# A nanobody against the enamine deaminase RidA

The surface this nanobody covers on RidA, an enamine deaminase from Actinomycetes, combines helices and loops. It is rich in acidic and polar side chains, with hydrophobic patches among them. All structures and binding effects here come from computation rather than measurement.

Target sequence: MTAREPIRTSDAPPPAGSYSQAIRHQGLVWLAGQTPRTSDGARLNDSSFEVQARQALQNTEAVAVAAGTSLQHAVSVTVYLRDPEDRTEFDDLWRDFVTVPYPARAIVQSDLPGFDIEISAVCAIPE

Starting nanobody: QVQLVESGGGLVQAGGSLRLSCAASGRTFSVLLMGWFRQAPGKEREFVAVVGFGGRYIDYAHSVKGRFTISRDNAKNTVYLQMNSLKPEDTAVYYCAVLRNWVDPEKNAYWGQGTQVTVSS

Structure prediction before any mutation:
């Protein structure tokens, strides 16, 4: 039985509570939800949806890379959107981070506190 | 820490071309957002170009659109800037950067040491 390995990188916002940026275990990486915060923790609540989404995706990718993987190797992605009409714009811009085969994905409306998007993912470690 | 090493600068006549390279190393991670900035003597450092990891997000400063092309080779962790139709006003120290933020991108960026580009009239 192998221990769960916490992942930490300064290339993504530090945790804002009692959680790890990611946990690596048995060939999978479980990524914490990422919101539109800069690497030093500043919140982008007043920025456009595109800026917020790109920052959240960048944060997710930075943690995945620190764990030895990337969003290209995601198996499951859940995207929480404050406004469900942003779904089409999200789908367009996220292709800067993934190509086929795409991960399993859910997009869910959520009353996010003051920001437009949060992203949670599970990635596989490439063999 | 991330280490960035620029190369390819030099002296060139107006109308000429140069190709800058920037290799990222130090950590074993792929750099997500890489770009070029430049600083002319007595001026503030200014944005030139940026490319995302997948190569589909690309943006240029207005002054270089159509003349400069940014690209990257993820296998080598290297970003390139092809500079064509160079003008004397392109003379500057060119800095490679790894950007972590989409707002105020120079804040908390990782920077290279810079490479001098001089365009003679």
């Amino acid at each position: 039985m192998t221990a769960r390995e916490p992942i930490r990188t300064s290339d993504a916002p530090p945790p804002a509570g009692s959680y790890s940026q990611a946990i690596r275990h048995q060939g999978l990486v479980w990524l914490a939800g990422q919101t539109p915060r800069t690497s030093d923790g500043a919140r982008l609540n007043d920025s456009s949806f595109e800026v917020q989404a790109r920052q959240a995706l960048q944060n997710t990718e930075a943690v995945a890379v620190a764990a030895g993987t990337s969003l290209q190797h995601a198996v499951s992605v859940t995207v929480y959107l404050r406004d469900p009409e942003d779904r089409t714009e999200f789908d367009d811009l996220w292709r800067d981070f993934v190509t086929v085969p795409y991960p399993a994905r859910a997009i869910v409306q959520s009353d996010l506190p003051g920001f437009d998007i949060e992203i949670s993912a599970v990635c596989a470690i490439p063999e | 820490q991330v280490q960035l090493v620029e190369s390819g600068g030099g002296l060139v006549q107006a109308g000429g071309s140069l190709r800058l390279s920037c290799a990222a190393s130090g950590r074993t991670f792929s750099v997500l957002l890489m770009g070029w900035f430049r600083q002319a003597p007595g001026k503030e450092r200014e944005f030139v170009a940026v490319v995302g990891f997948g190569g589909r997000y690309i943006d240029y400063a207005h002054s270089v659109k159509g003349r400069f092309t940014i690209s990257r080779d993820n296998a080598k962790n290297t970003v390139y800037l092809q500079m064509n139709s160079l003008k004397p006003e392109d003379t500057a120290v060119y800095y490679c950067a790894v950007l972590r933020n989409w707002v105020d991108p120079e804040k908390n960026a990782y920077w290279g040491q810079g490479t001098q580009v001089t365009v003679s009239s």

Numbering runs sequentially along each chain, not by an antibody scheme. Every substitution is in the binder, and each design is built from and compared with the working design, the best so far.

## Around the target's Asp11 and Gln58

How do arginine 27 to tyrosine, phenylalanine 53 to valine, tyrosine 57 to leucine and leucine 99 to tyrosine rate together? Harmful, the prediction says. In the starting binder, Arg27 in CDR1 forms a salt bridge with target Asp11, Tyr57 in CDR2 rests against target Arg54, and the Leu99 backbone in CDR3 hydrogen-bonds to target Gln58. Tyrosine cannot supply the lost charge, but with no reliable bound structure the cause stays open. The starting design remains the working design.

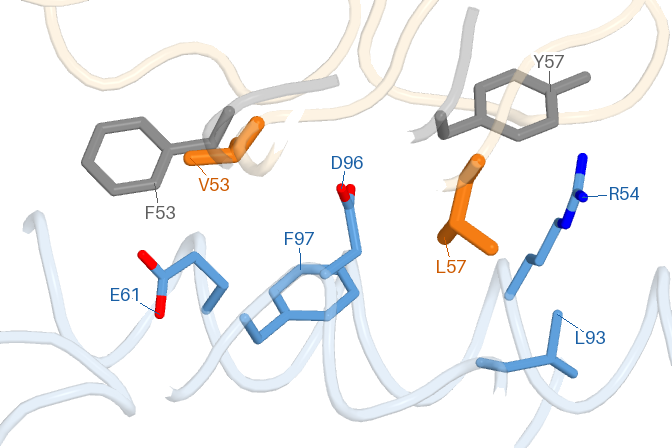
Tyrosine 57 to leucine and phenylalanine 53 to valine near target Arg54, Asp96 and Phe97, with old side chains gray, new ones orange and target residues blue. Only one of the repeated predictions is pictured each time, with dashes for its possible hydrogen bonds; some don't hold up in repeat predictions, and the text doesn't count them.

Would asparagine 101 to valine with asparagine 108 to glycine change binding? Yes, it is predicted to be much weaker. In CDR3, binder Asn101 lies against target Thr38 and hydrogen-bonds to target Ser39, while binder Asn108 only grazes that loop. Branched valine may fit poorly, or glycine may loosen CDR3, but the model cannot place this variant with confidence. Neither substitution is kept.

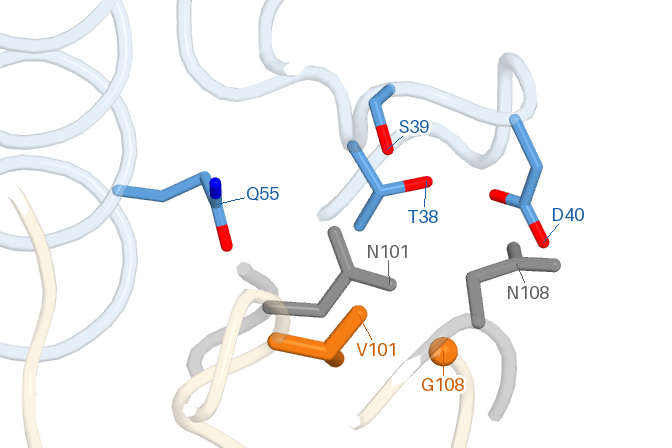
Asparagine 101 to valine and asparagine 108 to glycine beside target Thr38, Ser39 and Asp40.

Is binding preserved, improved or reduced following threonine 28 to histidine, valine 31 to tyrosine, leucine 32 to alanine and asparagine 108 to tyrosine? Improved, as modelled. Binder Val31 has no lasting contact, whereas tyrosine hydrogen-bonds to target Asp11 and spreads over target Gln58, Glu61, Ala62 and Val65. Binder Tyr108 packs and hydrogen-bonds against target Asp40, which loses its salt bridge to binder Lys107. The binder's His28 and Ala32 make only glancing contact. The two rings probably help by covering more surface, though neither is tested alone. All four carry forward.

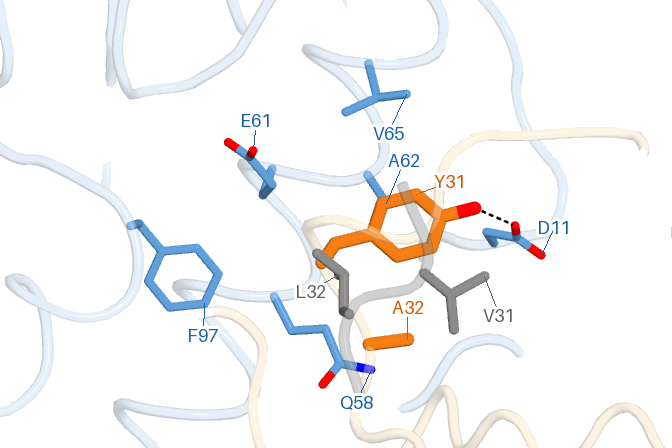
Valine 31 to tyrosine and leucine 32 to alanine near target Asp11, Gln58, Glu61, Ala62 and Val65, with the old binder laid onto the new pose.

What do arginine 27 to leucine, tyrosine 31 to phenylalanine, leucine 33 to tyrosine and arginine 100 to lysine do to affinity? They lower it sharply in the prediction. Both binder arginines form salt bridges with target Asp11, and binder Tyr31 hydrogen-bonds to it, so three polar partners of one carboxylate change at once. Binder position 33, beside target Gln58, also grows bulkier. No trustworthy pose emerges to separate these effects, and the working design stands.

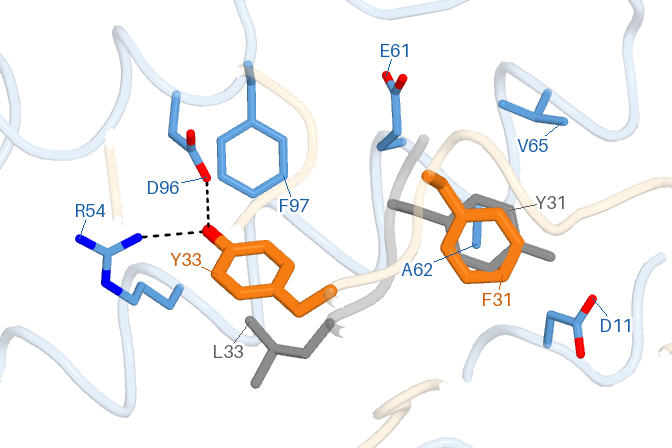
Tyrosine 31 to phenylalanine and leucine 33 to tyrosine near target Asp11, Glu61, Val65 and Phe97.

## CDR3 and the target's Thr38 and Gln55

Does the variant with asparagine 101 to threonine and tryptophan 102 to tyrosine retain less affinity? Yes, it is expected to retain less. Binder Thr101 keeps contact with target Thr38 and adds target Gln55, but gives up the hydrogen bonds to target Ser39. Binder Tyr102 still covers target Arg54 and Gln55, and it packs against target Gln58 where tryptophan makes a hydrogen bond. These exchanges do not single out a cause. Both substitutions are dropped.

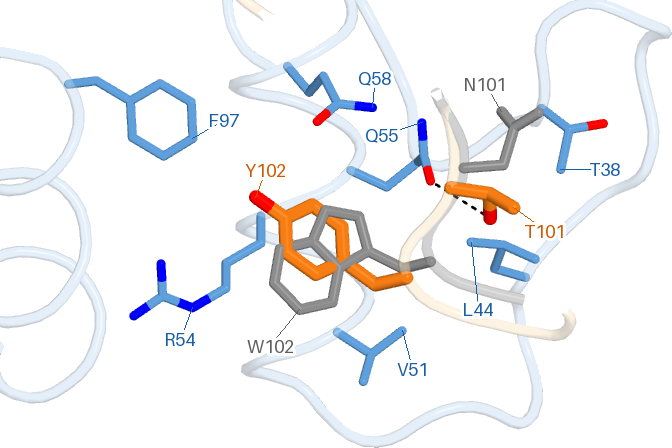
Tryptophan 102 to tyrosine and asparagine 101 to threonine among target Thr38, Arg54, Gln55 and Gln58.

What verdict describes the predicted effect of arginine 100 to isoleucine, asparagine 101 to tyrosine and tyrosine 108 to asparagine? Decline, and a steep one. The binder loses a charge that faces target Asp11 and the ring that covers target Asp40, while gaining a large ring beside target Thr38. Crowding there is plausible, but the bound structure is too uncertain to show it. Nothing carries forward.

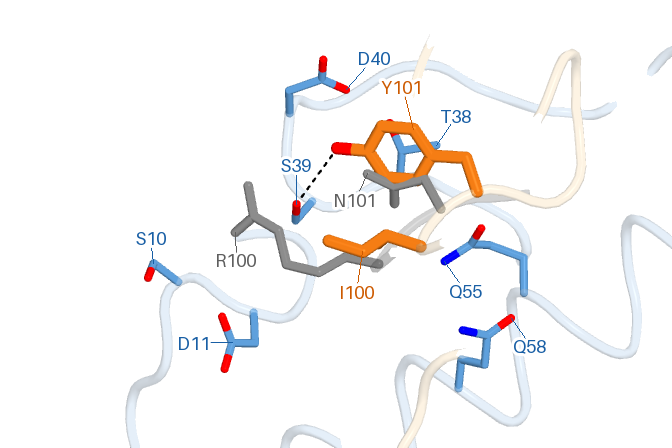
Asparagine 101 to tyrosine and arginine 100 to isoleucine near target Asp11, Thr38, Ser39 and Gln55.

How does phenylalanine 53 to alanine with asparagine 101 to serine rate? Highly beneficial, by prediction. Binder Phe53 only brushes target Asp96, whereas alanine settles against target Phe97, and the neighbouring binder Gly54 gains a backbone-to-backbone hydrogen bond with target Asp96. Binder Ser101 gives up the bonds to target Ser39 and makes only light contact, so those bonds appear dispensable. Smaller side chains may let both loops seat better, although the credit cannot be divided. The pair joins the working design.

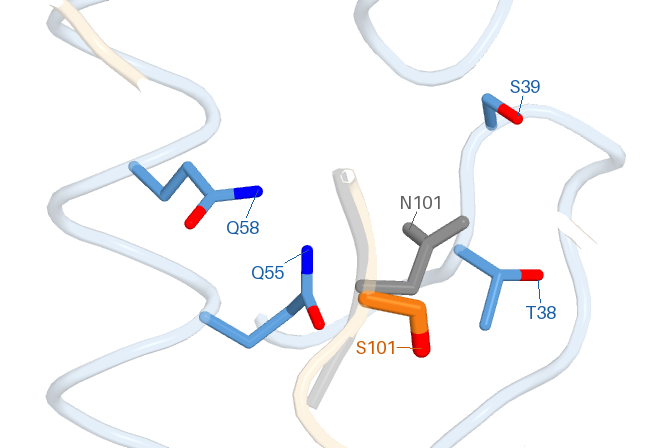
Asparagine 101 to serine beside target Thr38, Ser39, Gln55 and Gln58.

Would tyrosine 31 to phenylalanine, arginine 100 to leucine and tryptophan 102 to phenylalanine change binding? Yes, the binder is computed to bind more strongly. Binder Phe31 loses the hydrogen bond to target Asp11 but reaches target Val65. Binder Leu100 trades its salt bridge with target Asp11 for packing, and binder Phe102 lies across target Arg54, Gln55 and Gln58. The backbones of binder Leu33 and Leu99 gain hydrogen bonds to target Gln58.

Burying polar groups costs them their bonds to water, so a snug nonpolar fit can plausibly serve better. The same Phe31 appears in an earlier, weaker design, a reminder that a group's result is no verdict on each member. All three are kept.

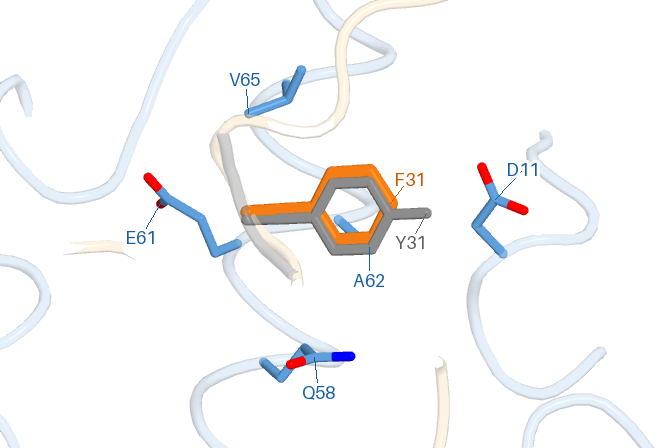
Tyrosine 31 to phenylalanine against target Asp11, Gln58, Glu61, Ala62 and Val65.

## CDR2 at the target's Asp96, and the neighbouring loops

Is binding preserved, improved or reduced after phenylalanine 29 to leucine, arginine 56 to leucine and leucine 100 to phenylalanine? Greatly reduced, in the model. Binder Leu56 still packs against target Arg95 and Asp96 but cannot keep arginine's salt bridge to target Asp92. Binder Phe100 retains leucine's contacts, while position 29 loses a faint touch on target Asp11, and binder Tyr110 loses its hydrogen bond to that residue. The missing charge and the disturbance around target Asp11 may both contribute. The working design is unchanged.

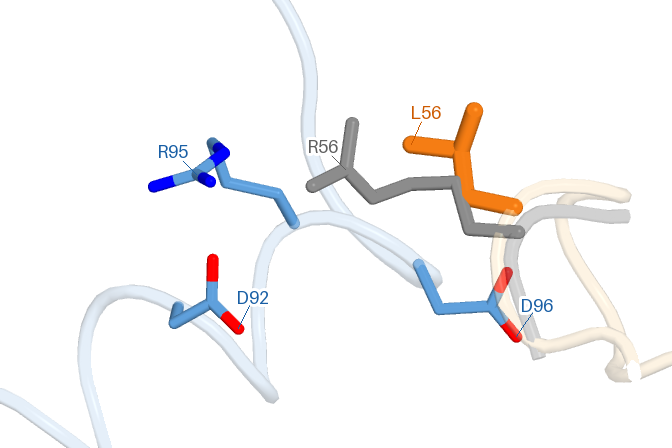
Arginine 56 to leucine beside target Asp92, Arg95 and Asp96.

What do phenylalanine 29 to arginine, glycine 54 to proline, glycine 55 to methionine and tyrosine 108 to leucine do to affinity? They lower predicted affinity substantially. Binder Arg29 gains a salt bridge to target Asp11, but binder Arg27 loses its own. Binder Pro54, lacking a backbone NH, gives up glycine's hydrogen bonds to target Asp96, although it and binder Met55 now touch target Phe97. Binder Leu108 keeps tyrosine's packing without the hydrogen bond to target Asp40. The new contacts apparently fail to repay the losses, and all four are discarded.

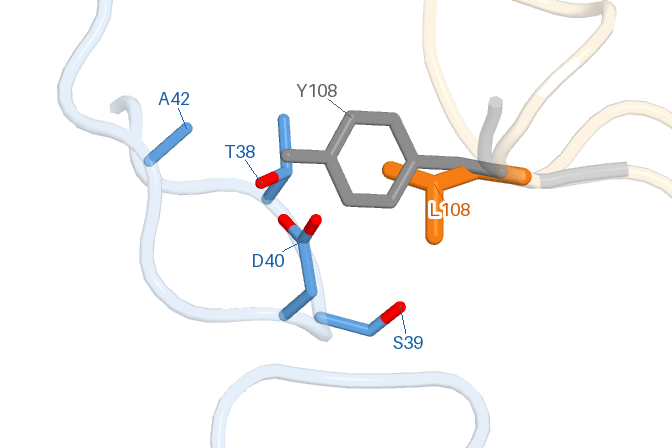
Tyrosine 108 to leucine beside target Thr38, Ser39, Asp40 and Ala42.

Does the variant with phenylalanine 31 to histidine, leucine 33 to asparagine, alanine 53 to asparagine and phenylalanine 102 to aspartate retain less affinity? Yes, far less is predicted. Four nonpolar binder side chains become polar or charged, including both rings flanking target Gln58 and the alanine against target Phe97. Loss of hydrophobic packing is a reasonable inference, though no dependable pose confirms it. The set is left behind.

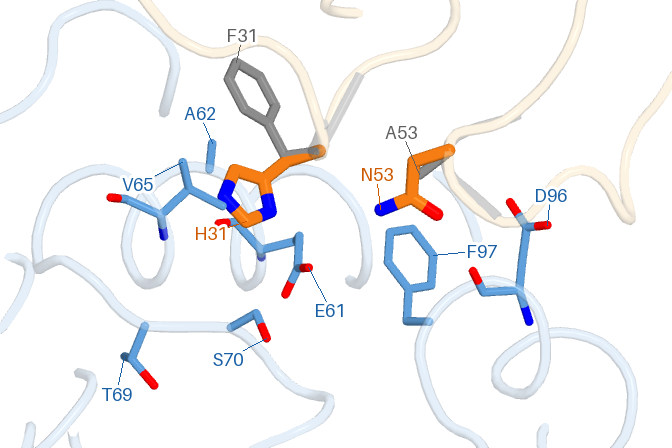
Phenylalanine 31 to histidine and alanine 53 to asparagine near target Glu61, Val65, Asp96 and Phe97, with the variant laid onto the earlier design's pose.

Which word sums up the modelled effect of glycine 55 to leucine, leucine 99 to glutamate and serine 101 to lysine? Decline, by a wide margin. The backbones of binder Gly55 and Leu99 hydrogen-bond to target Asp96 and Gln58 respectively, and binder Ser101 sits near target Thr38. Added bulk and charge could upset these close approaches, but the variant's placement is unresolved. None is adopted.

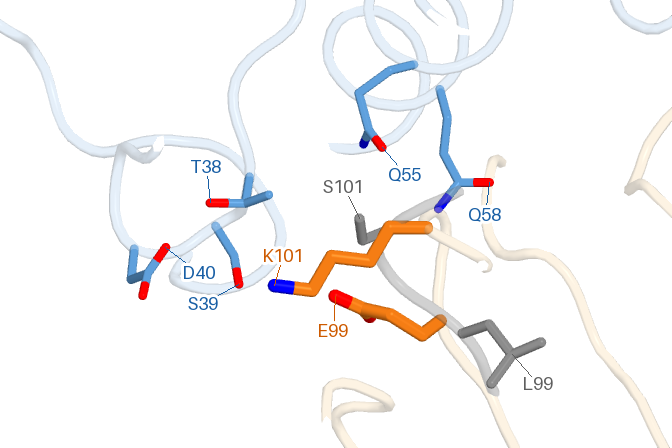
Serine 101 to lysine and leucine 99 to glutamate near target Thr38, Asp40, Gln55 and Gln58, with the variant laid onto the earlier design's pose.

How do glycine 52 to tyrosine, arginine 56 to glycine, serine 101 to leucine and tyrosine 108 to isoleucine rate? Very harmful, according to the prediction. The binder loses the side chains that bond to target Asp92 and Asp40, and two small residues near target Asp96 and Thr38 grow much larger. Without a convincing bound structure, lost bonds and crowding both remain possible explanations. The working design stays.

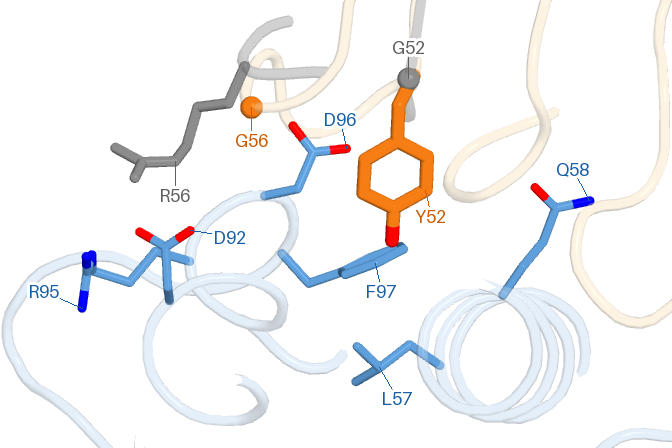
Arginine 56 to glycine and glycine 52 to tyrosine near target Asp92, Arg95, Asp96 and Phe97, with the variant laid onto the earlier design's pose.

Would phenylalanine 31 to threonine, arginine 56 to aspartate, leucine 100 to asparagine and phenylalanine 102 to lysine alter binding? Yes, much weaker binding is expected. Aspartate at binder position 56 might suit target Arg95, but it also faces target Asp92 and Asp96. Binder Lys102 would bring positive charge toward target Arg54, and the nonpolar side chains covering target Asp11 are gone. These are chemical inferences, since the pose is unreliable. All four are set aside.

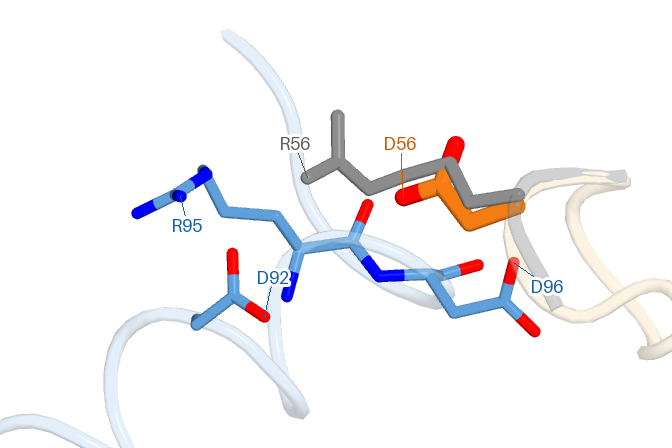
Arginine 56 to aspartate near target Asp92, Arg95 and Asp96, with the variant laid onto the earlier design's pose.

## The helical face and its edges

Is binding preserved, improved or reduced with arginine 27 to tyrosine, phenylalanine 31 to leucine, alanine 53 to glutamine and tyrosine 110 to asparagine? Heavily reduced, as computed. Binder positions 27 and 110 lose their bonds to target Asp11, Leu31 holds none of the ring's contacts, and Gln53 merely skims target Asp96 and Phe97. The backbone bonds from binder Leu33 and Leu99 to target Gln58 also disappear. The binder seems to shift away from its central contacts, despite new bonds at the edges. These substitutions go no further.

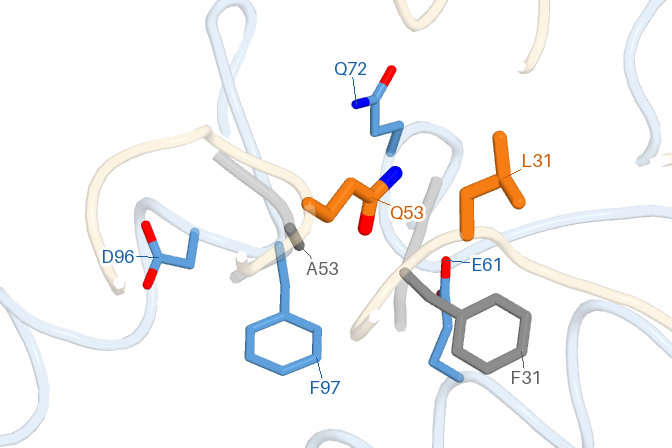
Phenylalanine 31 to leucine and alanine 53 to glutamine near target Glu61, Asp96 and Phe97, with the old binder laid onto the new pose.

What do phenylalanine 102 to valine, valine 103 to isoleucine and tyrosine 108 to aspartate do to affinity? They cut it severely in the model. Binder Val102 and Ile103 both reach target Val51, and Ile103 keeps its contact with target Leu44, but position 102 no longer covers target Gln58. Binder Asp108 hydrogen-bonds to target Ser39 while placing a negative charge beside target Asp40. Repulsion and the loss of two rings probably outweigh the gains, and the working design is retained.

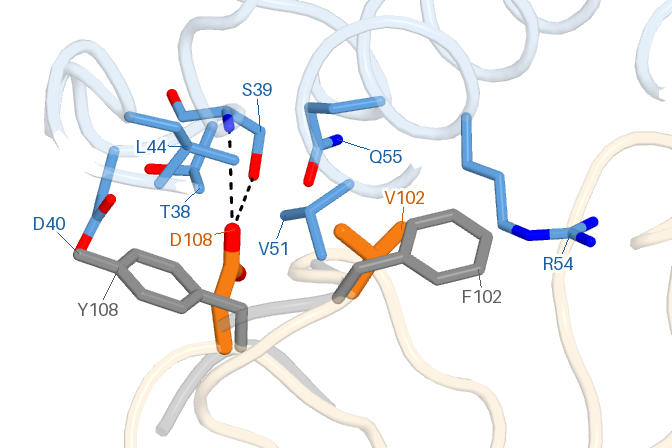
Phenylalanine 102 to valine and tyrosine 108 to aspartate near target Ser39, Asp40, Val51, Arg54 and Gln55.

## What this surface asks of a binder

The best design overall has a confidently modelled interface and is predicted to bind far better than the start. It carries His28, Phe31, Ala32, Ala53, Leu100, Ser101, Phe102 and Tyr108.

Its sequence: QVQLVESGGGLVQAGGSLRLSCAASGRHFSFALMGWFRQAPGKEREFVAVVGAGGRYIDYAHSVKGRFTISRDNAKNTVYLQMNSLKPEDTAVYYCAVLLSFVDPEKYAYWGQGTQVTVSS

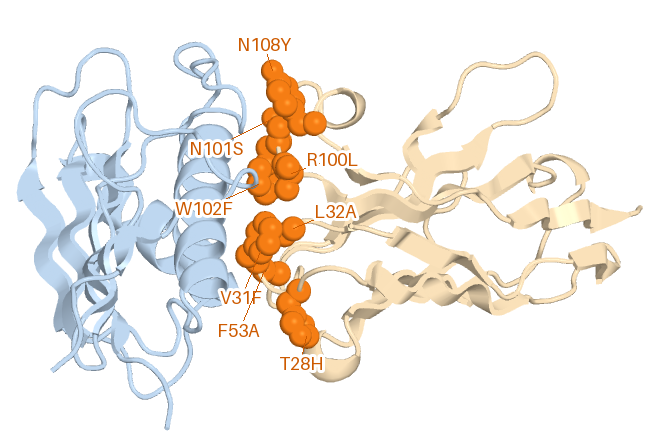
The whole final complex, with the target pale blue, the binder pale orange and side chains that differ from the start as orange spheres.

Because the substitutions come in groups, each preference is an inference. The predictions favor phenylalanine at binder positions 31 and 102, flanking target Gln58, and leucine at 100 against target Asp11. They favor small residues at binder positions 53 to 55, whose backbone bonds to target Asp96, and serine at 101. At the edges, they favor binder Arg27 and Tyr110 facing target Asp11, binder Arg56 facing target Asp92, and binder Tyr108 covering target Asp40.

The predictions disfavor smaller or more polar replacements for the central rings, bulk in the CDR2 turn or at binder position 101, and negative charge beside the target's aspartates. Polar as this surface is, they favor a close-fitting nonpolar centre, secured by backbone hydrogen bonds and a few charged or polar partners around it.